Client: What chemical problem does this site on Jg22431 protein, from Pararge aegeria aegeria, pose for a nanobody?

The target: MNMSKTKIMSNAHVPRHPIIVGNSALEIVDEYIYLGHTIQLGRSNFEKEVNRRIQLGWAAFGKLRDIFSSKIPQCLKTKVFEQCVLPVMTYGSETWSLTMGLIRRLRVTQRAMERAMLGVSLRDQIRNEEIRRRTRVTDIAQRVAKLKWQWAGHIARRTDGRWGLKVLEWRPRTGKRSVGRPQTRWTDDIRRVAGSRWRQAAQDRALWNSLQKTYVQQWTSIG

The starting design: EVQLVESGGGLVQPGGSLRLSCTTSTSILDFYVMGWYRQAPGKQRELVASIAPGGYTDYADSMKGRFTISRDNARNTVFLEMNNLTTEDTAVYYCNANSLDDYDRYYSYWGQGTQVTVSS

The two are predicted to dock like this:
Amino acid sequence: MNMSKTKIMSNAHVPRHPIIVGNSALEIVDEYIYLGHTIQLGRSNFEKEVNRRIQLGWAAFGKLRDIFSSKIPQCLKTKVFEQCVLPVMTYGSETWSLTMGLIRRLRVTQRAMERAMLGVSLRDQIRNEEIRRRTRVTDIAQRVAKLKWQWAGHIARRTDGRWGLKVLEWRPRTGKRSVGRPQTRWTDDIRRVAGSRWRQAAQDRALWNSLQKTYVQQWTSIG
Amino acid sequence: EVQLVESGGGLVQPGGSLRLSCTTSTSILDFYVMGWYRQAPGKQRELVASIAPGGYTDYADSMKGRFTISRDNARNTVFLEMNNLTTEDTAVYYCNANSLDDYDRYYSYWGQGTQVTVSS
């Protein structure tokens, strides 16, 4: 086991044995991302990962610039973006504690990429609504929300919830809270839609799938 | 309200260099496309360079190779490095921030401008 596993989402196939990082002991499970307090997957780590994903998304976009600036039909450019750029930006996003600030960062990045794809300058003062109509690419906020909802269902259905459920519902230790920003659990947004018994709701796949639209709208609707 | 303050303008000889700075009143660089525009006397304001959230840069064709836009998120600052200046570069240079947020009612902010004069 190497140090890189404690700073990024690790290989979910690794056995359940502790990893020592600095003075901290970690346990390796299929769901490493559940140990955010001791494996540096806390809120600061998610912010750095989001920054990295945005930069990797731009790199992927840049490698495809000739395709996006070519005369091929827009529907093919849209397909290339959705297959080659969006997945790079959203890799591992199901593990993130979503906030409106994080969603805003991803959304504005996509709007900039869409303008670059269309060859539209900011001087043209074309509204986002029109840009979205022209590109018809999947909204990144919608994609991230769907990934998290589907992942939550997967985790809730595991028969051995030893590590997954315990970590997901783990709260910050008692101590002084910072002024102005409430602490949130990874599940708080899920619970707003499915209730406190969300794990039981997830056992019914049809019900879980029916709630997905409501959950996604939590992050994609105008407030 | 977002406020933009430009600095670094001044008088420089042909062939010289200047570095313009634009400091924002709040941390916006992850949410706004930042740009430098210029306006020479009697001419329309024109884009010089822009930098998107995440660092993607774009330049007007006439500026390629001489001007470089960059940013420092920790200091809320965007820079324009201008090299090999000619008298045709004399203008007021403006910093601009465009929100790409679907819900931002005020999607464009401008600084007051900084004068760049290239003469012997």

Consultant: The site is mostly helical and crowded with arginines, with a tryptophan and several aliphatic residues among them. A binder must cover that surface while compensating for the water it strips from charged groups. All structures and binding effects here are predictions and may be mistaken. Numbering is sequential along each chain, without an antibody scheme.

Client: The first trial is Leu100Ala, in CDR3. What happens?

Consultant: The modelled interaction gets much weaker. Leu100 lies against target Val108, Arg111, Ala112 and Arg115, with a backbone hydrogen bond to Asn128. The variant has no reliable pose, probably because alanine is too short to fill that space.

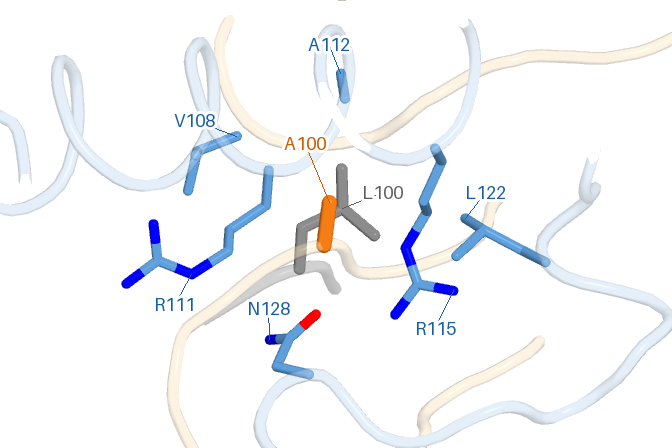
Leu100Ala, with the old side chain gray, the new one orange, and target residues including Val108, Ala112 and Arg115 blue. In every panel, a dashed line is a polar contact in that particular model; some don't hold up in repeat predictions, and the text doesn't count them.

Client: And Asp101Trp + Asp102Gln, in the same loop?

Consultant: This pair greatly weakens the modelled interaction. Asp101 forms a salt bridge with target Arg104, while Asp102 forms one with target Arg111 and hydrogen-bonds to Asn128. Removing both charges may explain why the variant cannot be placed, though the swaps' effects are inseparable here.

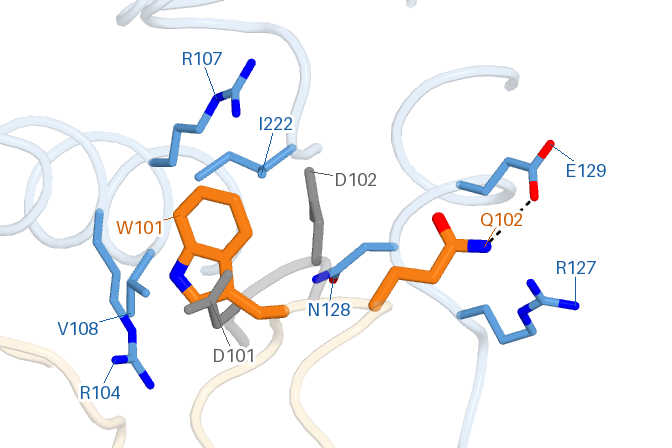
Asp101Trp + Asp102Gln near target Arg104, Arg127 and Asn128.

Client: What about Tyr32Gly + Pro53Arg, in CDR1 and CDR2?

Consultant: The modelled interaction becomes far weaker, with no dependable pose. Tyr32 only grazes target Arg104, but Pro53 rests on target Val108 and has a backbone hydrogen bond to Trp58. Glycine may loosen its loop, and arginine may be too large and positive here.

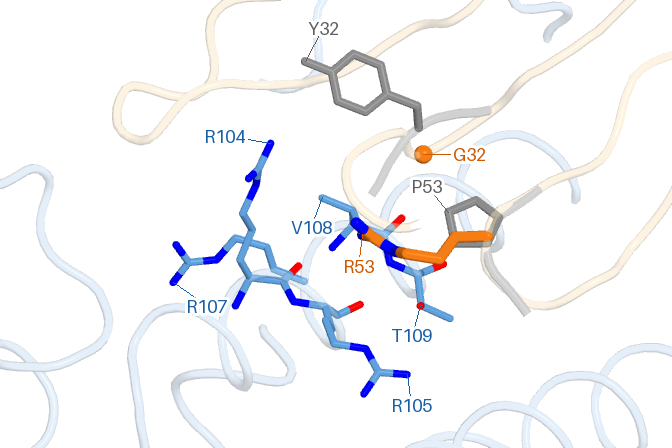
Tyr32Gly + Pro53Arg laid onto the earlier pose, near target Arg104, Arg105 and Val108.

Client: How does Tyr56Lys + Tyr103Trp fare, in CDR2 and CDR3?

Consultant: It leaves the modelled interaction much weaker. Tyr56 leans on target Trp58, while Tyr103 skims the region around target Ile222. The new contacts are uncertain, but trading an aromatic partner for a positive charge is a plausible cost.

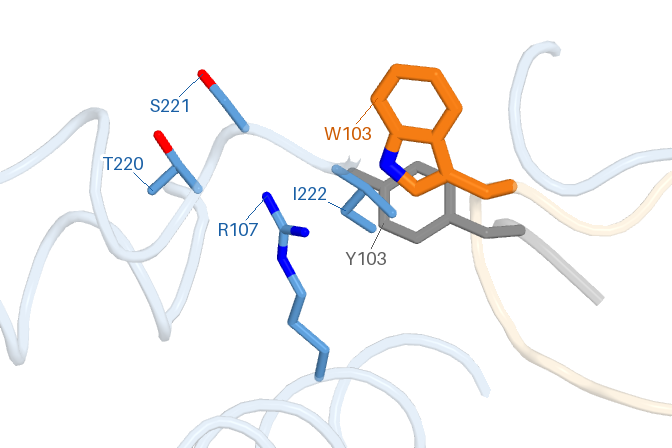
Tyr103Trp beside target Arg107, Thr220, Ser221 and Ile222.

Client: What does Asp101Met do alone?

Consultant: The modelled interaction weakens sharply, and no clear pose emerges. Methionine cannot keep the salt bridge to target Arg104, which suggests that the starting design depends on this charge.

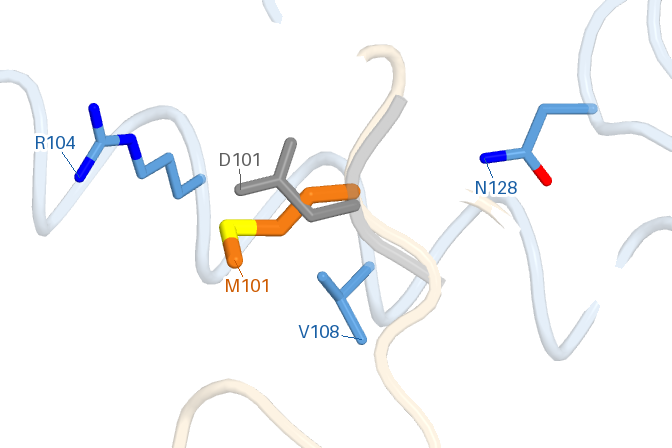
Asp101Met with target Arg104, Val108 and Asn128.

Client: And its neighbour, Asp102Ser?

Consultant: The modelled interaction gets weaker, though less drastically, so the starting design remains the running best. The variant's placement is uncertain. Serine cannot replace the charge pairing with target Arg111, and may be too short to reach Asn128.

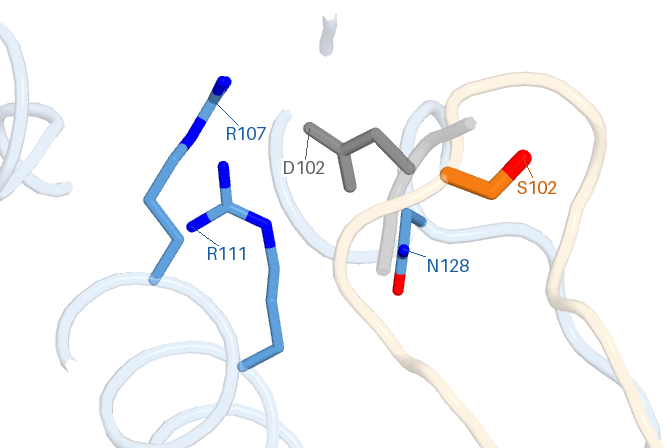
Asp102Ser with target Arg107, Arg111 and Asn128.

Client: What comes of Asp30Ser, in CDR1?

Consultant: A weaker modelled interaction, without a trustworthy pose. Asp30 hardly contacts target Arg105 and Val108, so direct contacts explain little. Longer-range attraction to the arginines may contribute.

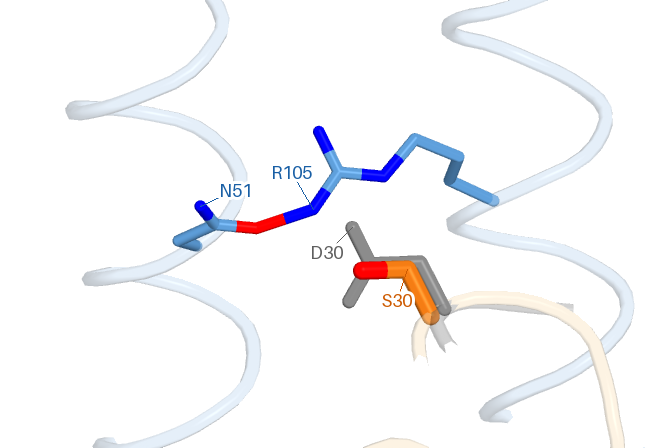
Asp30Ser near target Asn51 and Arg105.

Client: And Phe31Asp, next door?

Consultant: The modelled interaction gets stronger, making this the running best. Phenylalanine lies against target Arg104 and Arg105, whereas aspartate forms a salt bridge with Arg105. Binder Asp30 also gains a backbone hydrogen bond to that arginine. Binder Asn98 and Leu100 lose their packing on target Leu122 and Val108, respectively, but the polar gains apparently outweigh that.

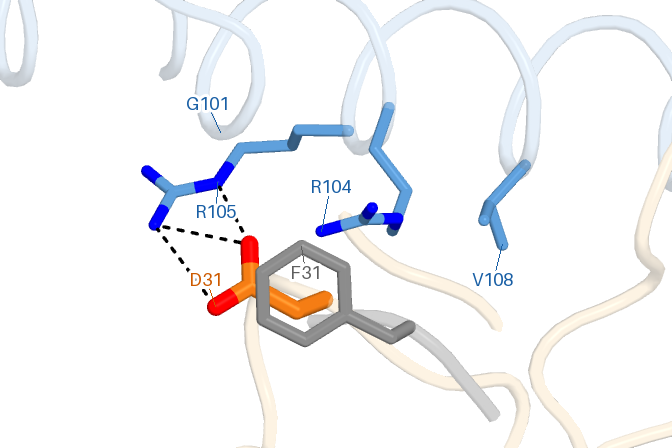
Phe31Asp with target Arg104, Arg105 and Val108.

Client: With Asp31 kept, what does Tyr103Gly + Tyr107Pro do in CDR3?

Consultant: The modelled interaction gets much stronger, and both swaps join the running best. Tyr103 gives up a hydrogen bond to the backbone of target Thr220 and packing on Ile222. Neither new residue touches the target steadily, nor does the old Tyr107.

The gains lie elsewhere. Binder Leu100 picks up a backbone hydrogen bond to target Arg111 and packing on Arg115. Binder Asp102 settles against target Arg127 while losing its Arg111 salt bridge. Glycine permits unusual backbone angles and proline restricts them, so together they may reshape the loop, but neither can be credited alone.

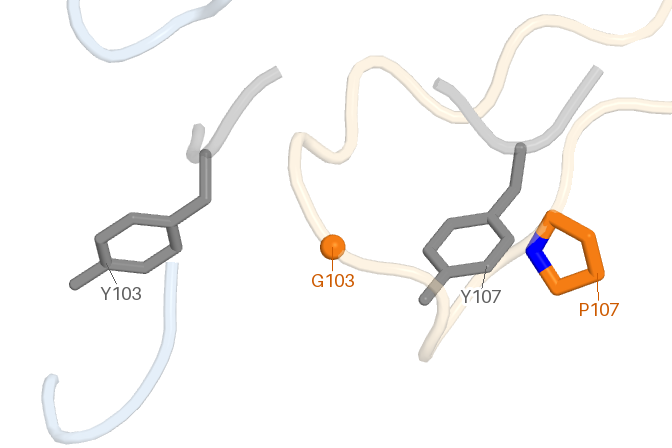
Tyr103Gly + Tyr107Pro, with the old binder laid onto the new pose and no target residue close enough to draw.

Client: From there, what about Ala52Val in CDR2?

Consultant: The modelled interaction is far weaker. Valine touches target Trp58 just as alanine does, but the binder's Arg105 loses contact with target Ile222. The extra bulk may shift how the binder sits.

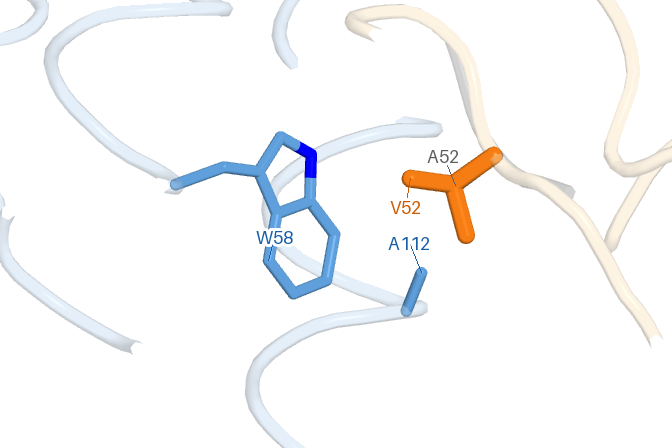
Ala52Val beside target Trp58 and Ala112.

Client: And Gly54Ser, in that loop?

Consultant: That swap makes the modelled interaction much weaker and the pose uncertain. Gly54 only brushes target Ile54, Gln55 and Trp58, so its contacts offer little explanation. The turn may need glycine's flexibility or small size.

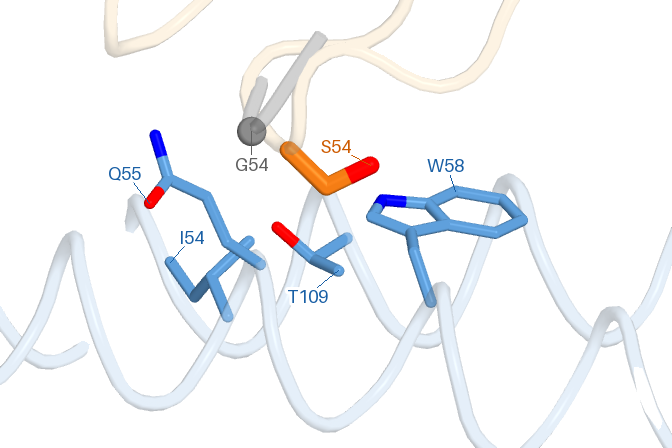
Gly54Ser laid onto the earlier pose, near target Ile54, Gln55 and Trp58.

Client: What happens with Tyr32Lys + Tyr56Pro?

Consultant: The modelled interaction weakens greatly. In the running best, Tyr32 rests on target Arg104, and Tyr56 both touches target Trp58 and hydrogen-bonds to Arg65. The variant has no convincing pose; lost rings, added positive charge and a constrained backbone could all contribute.

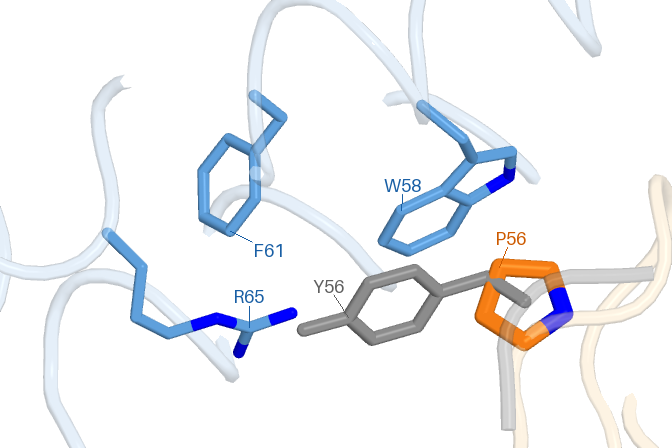
Tyr56Pro with target Trp58, Phe61 and Arg65.

Client: And Asp30Tyr + Tyr56Phe?

Consultant: Here the modelled interaction gets far weaker. Tyr30 keeps aspartate's contacts with target Arg105, adds packing on Asn51 and removes a like charge near Glu47. Phe56 still meets target Trp58 but lacks the hydroxyl that bonds to Arg65, and binder Arg105 loses target Ile222. The missing hydroxyl or the missing acid could be responsible.

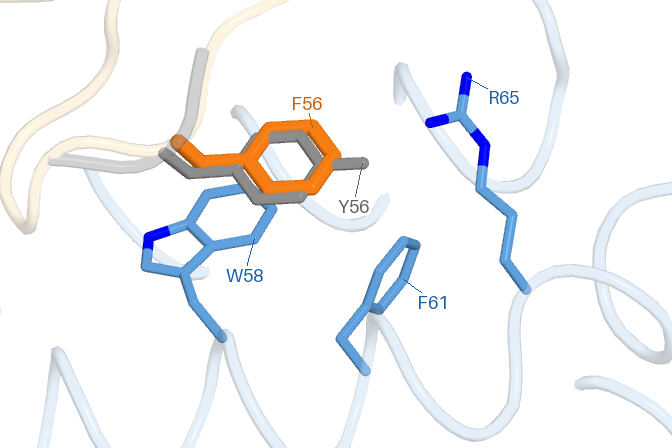
Tyr56Phe with target Trp58, Phe61 and Arg65.

Client: How about Asp58Lys, in CDR2?

Consultant: A much weaker modelled interaction results, with no settled pose. Asp58 makes only marginal contact with target Arg65, but reversing its charge could turn attraction into repulsion.

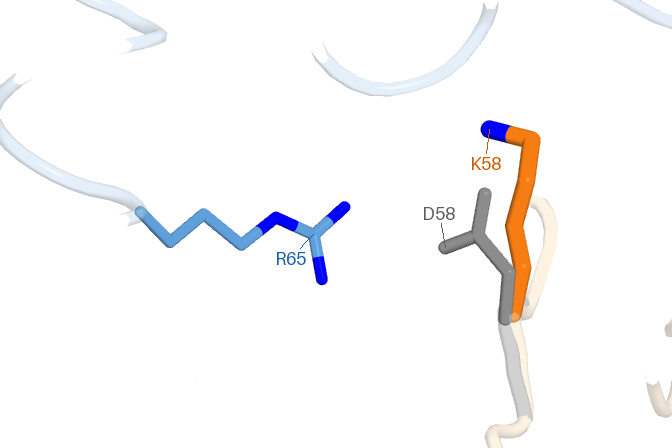
Asp58Lys laid onto the earlier pose, near target Arg65.

Client: What does Ala52Leu give?

Consultant: The modelled interaction gets much weaker. Leucine meets target Ala112 instead of Trp58. Binder Leu47 and Tyr56 gain packing on target Arg123 and Arg65, respectively, but binder Pro53 leaves target Val108, and binder Asp30 and Leu100 lose their backbone hydrogen bonds to target Arg105 and Arg111. As with valine, a larger side chain seems to displace contacts elsewhere.

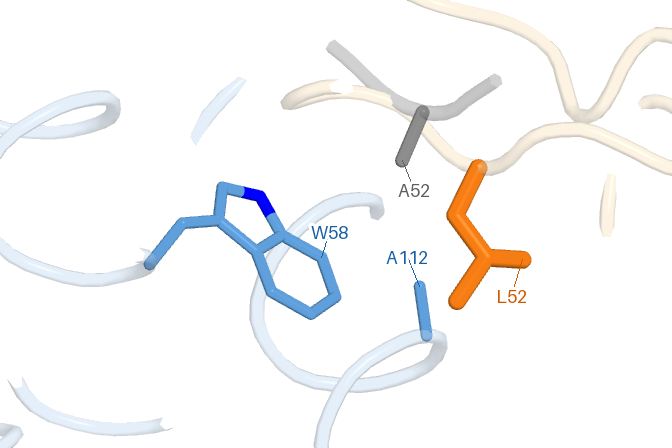
Ala52Leu beside target Trp58 and Ala112.

Client: And Asp31Val + Ser99Glu, in CDR1 and CDR3?

Consultant: Together they weaken the modelled interaction greatly, leaving the pose unresolved. Asp31 has a backbone hydrogen bond to target Arg104 and a salt bridge with Arg105, while Ser99 scarcely reaches target Arg104 and Val108. Losing the bridge is a likely cost, though glutamate might also crowd the interface.

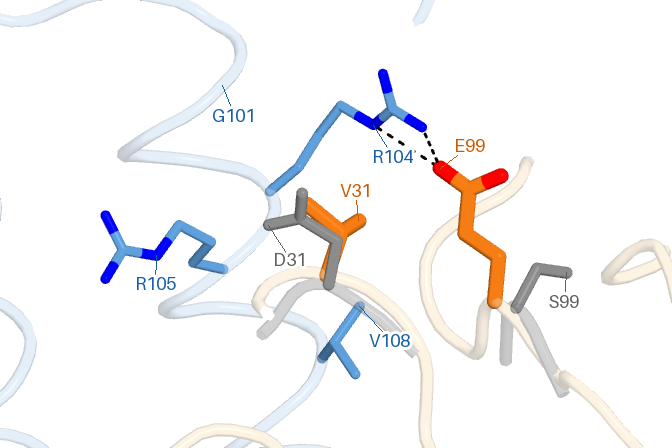
Asp31Val + Ser99Glu near target Arg104, Arg105 and Val108.

Client: What about Tyr56Arg + Tyr106His, in CDR2 and CDR3?

Consultant: The modelled interaction becomes far weaker, and the variant cannot be placed reliably. Tyr56 engages target Trp58 and Arg65, and Tyr106 lies against target Arg104. Arginine may repel Arg65, while histidine offers a smaller ring for packing.

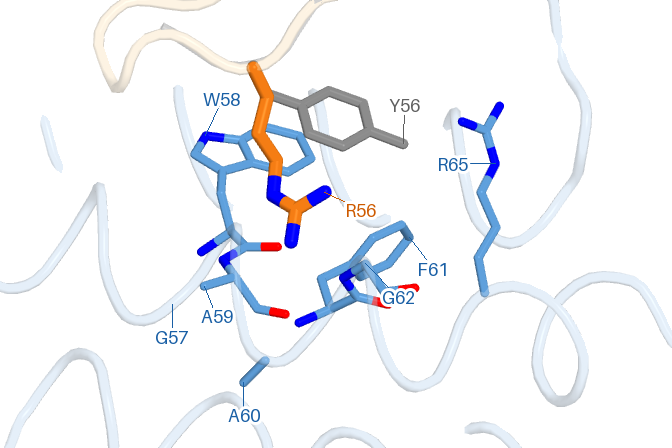
Tyr56Arg laid onto the earlier pose, near target Trp58, Phe61 and Arg65.

Client: Which design is best overall?

Consultant: The one carrying Phe31Asp + Tyr103Gly + Tyr107Pro, whose modelled interaction is much stronger than the starting design's and whose predicted interface is confident.

Its sequence: EVQLVESGGGLVQPGGSLRLSCTTSTSILDDYVMGWYRQAPGKQRELVASIAPGGYTDYADSMKGRFTISRDNARNTVFLEMNNLTTEDTAVYYCNANSLDDGDRYPSYWGQGTQVTVSS

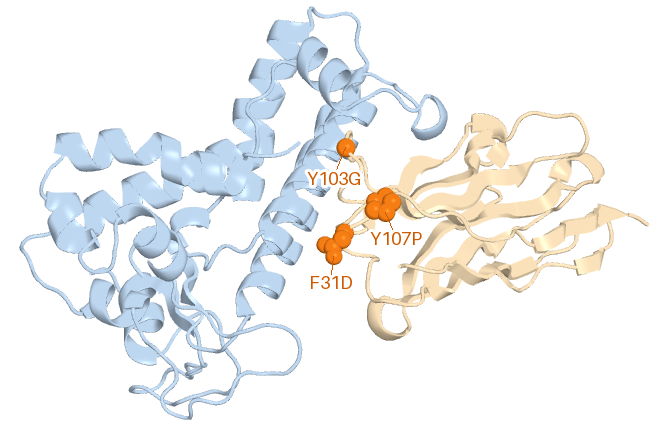
The whole final complex, with the target pale blue, the binder pale orange and side chains that differ from the start as orange spheres.

Client: So what does this target want from a binder?

Consultant: The predictions favor acids near its arginines, especially binder Asp31 at target Arg105, with Asp30 and Asp58 retained. Binder Asp102 ends up hydrogen-bonding to target Asn128 and Glu129. Asp101 appears important in the starting design, although its salt bridge is absent from the final interface.

They also favor leucine at binder position 100, against target Arg111, Ala112 and Arg115, and the Gly103 and Pro107 pair, probably for loop shape. Around target Trp58, they favor compact binder Ala52, Pro53 and Gly54, plus Tyr56, whose hydroxyl reaches target Arg65. Binder Tyr32 and Tyr106 cover target Arg104, and framework Tyr37, Gln44 and Arg45 meet target Arg123, though no trial isolates their contributions.

On these predictions, avoid enlarging binder positions 52 and 54, shortening Leu100, removing the interface acids, or adding positive charge opposite the target's arginines.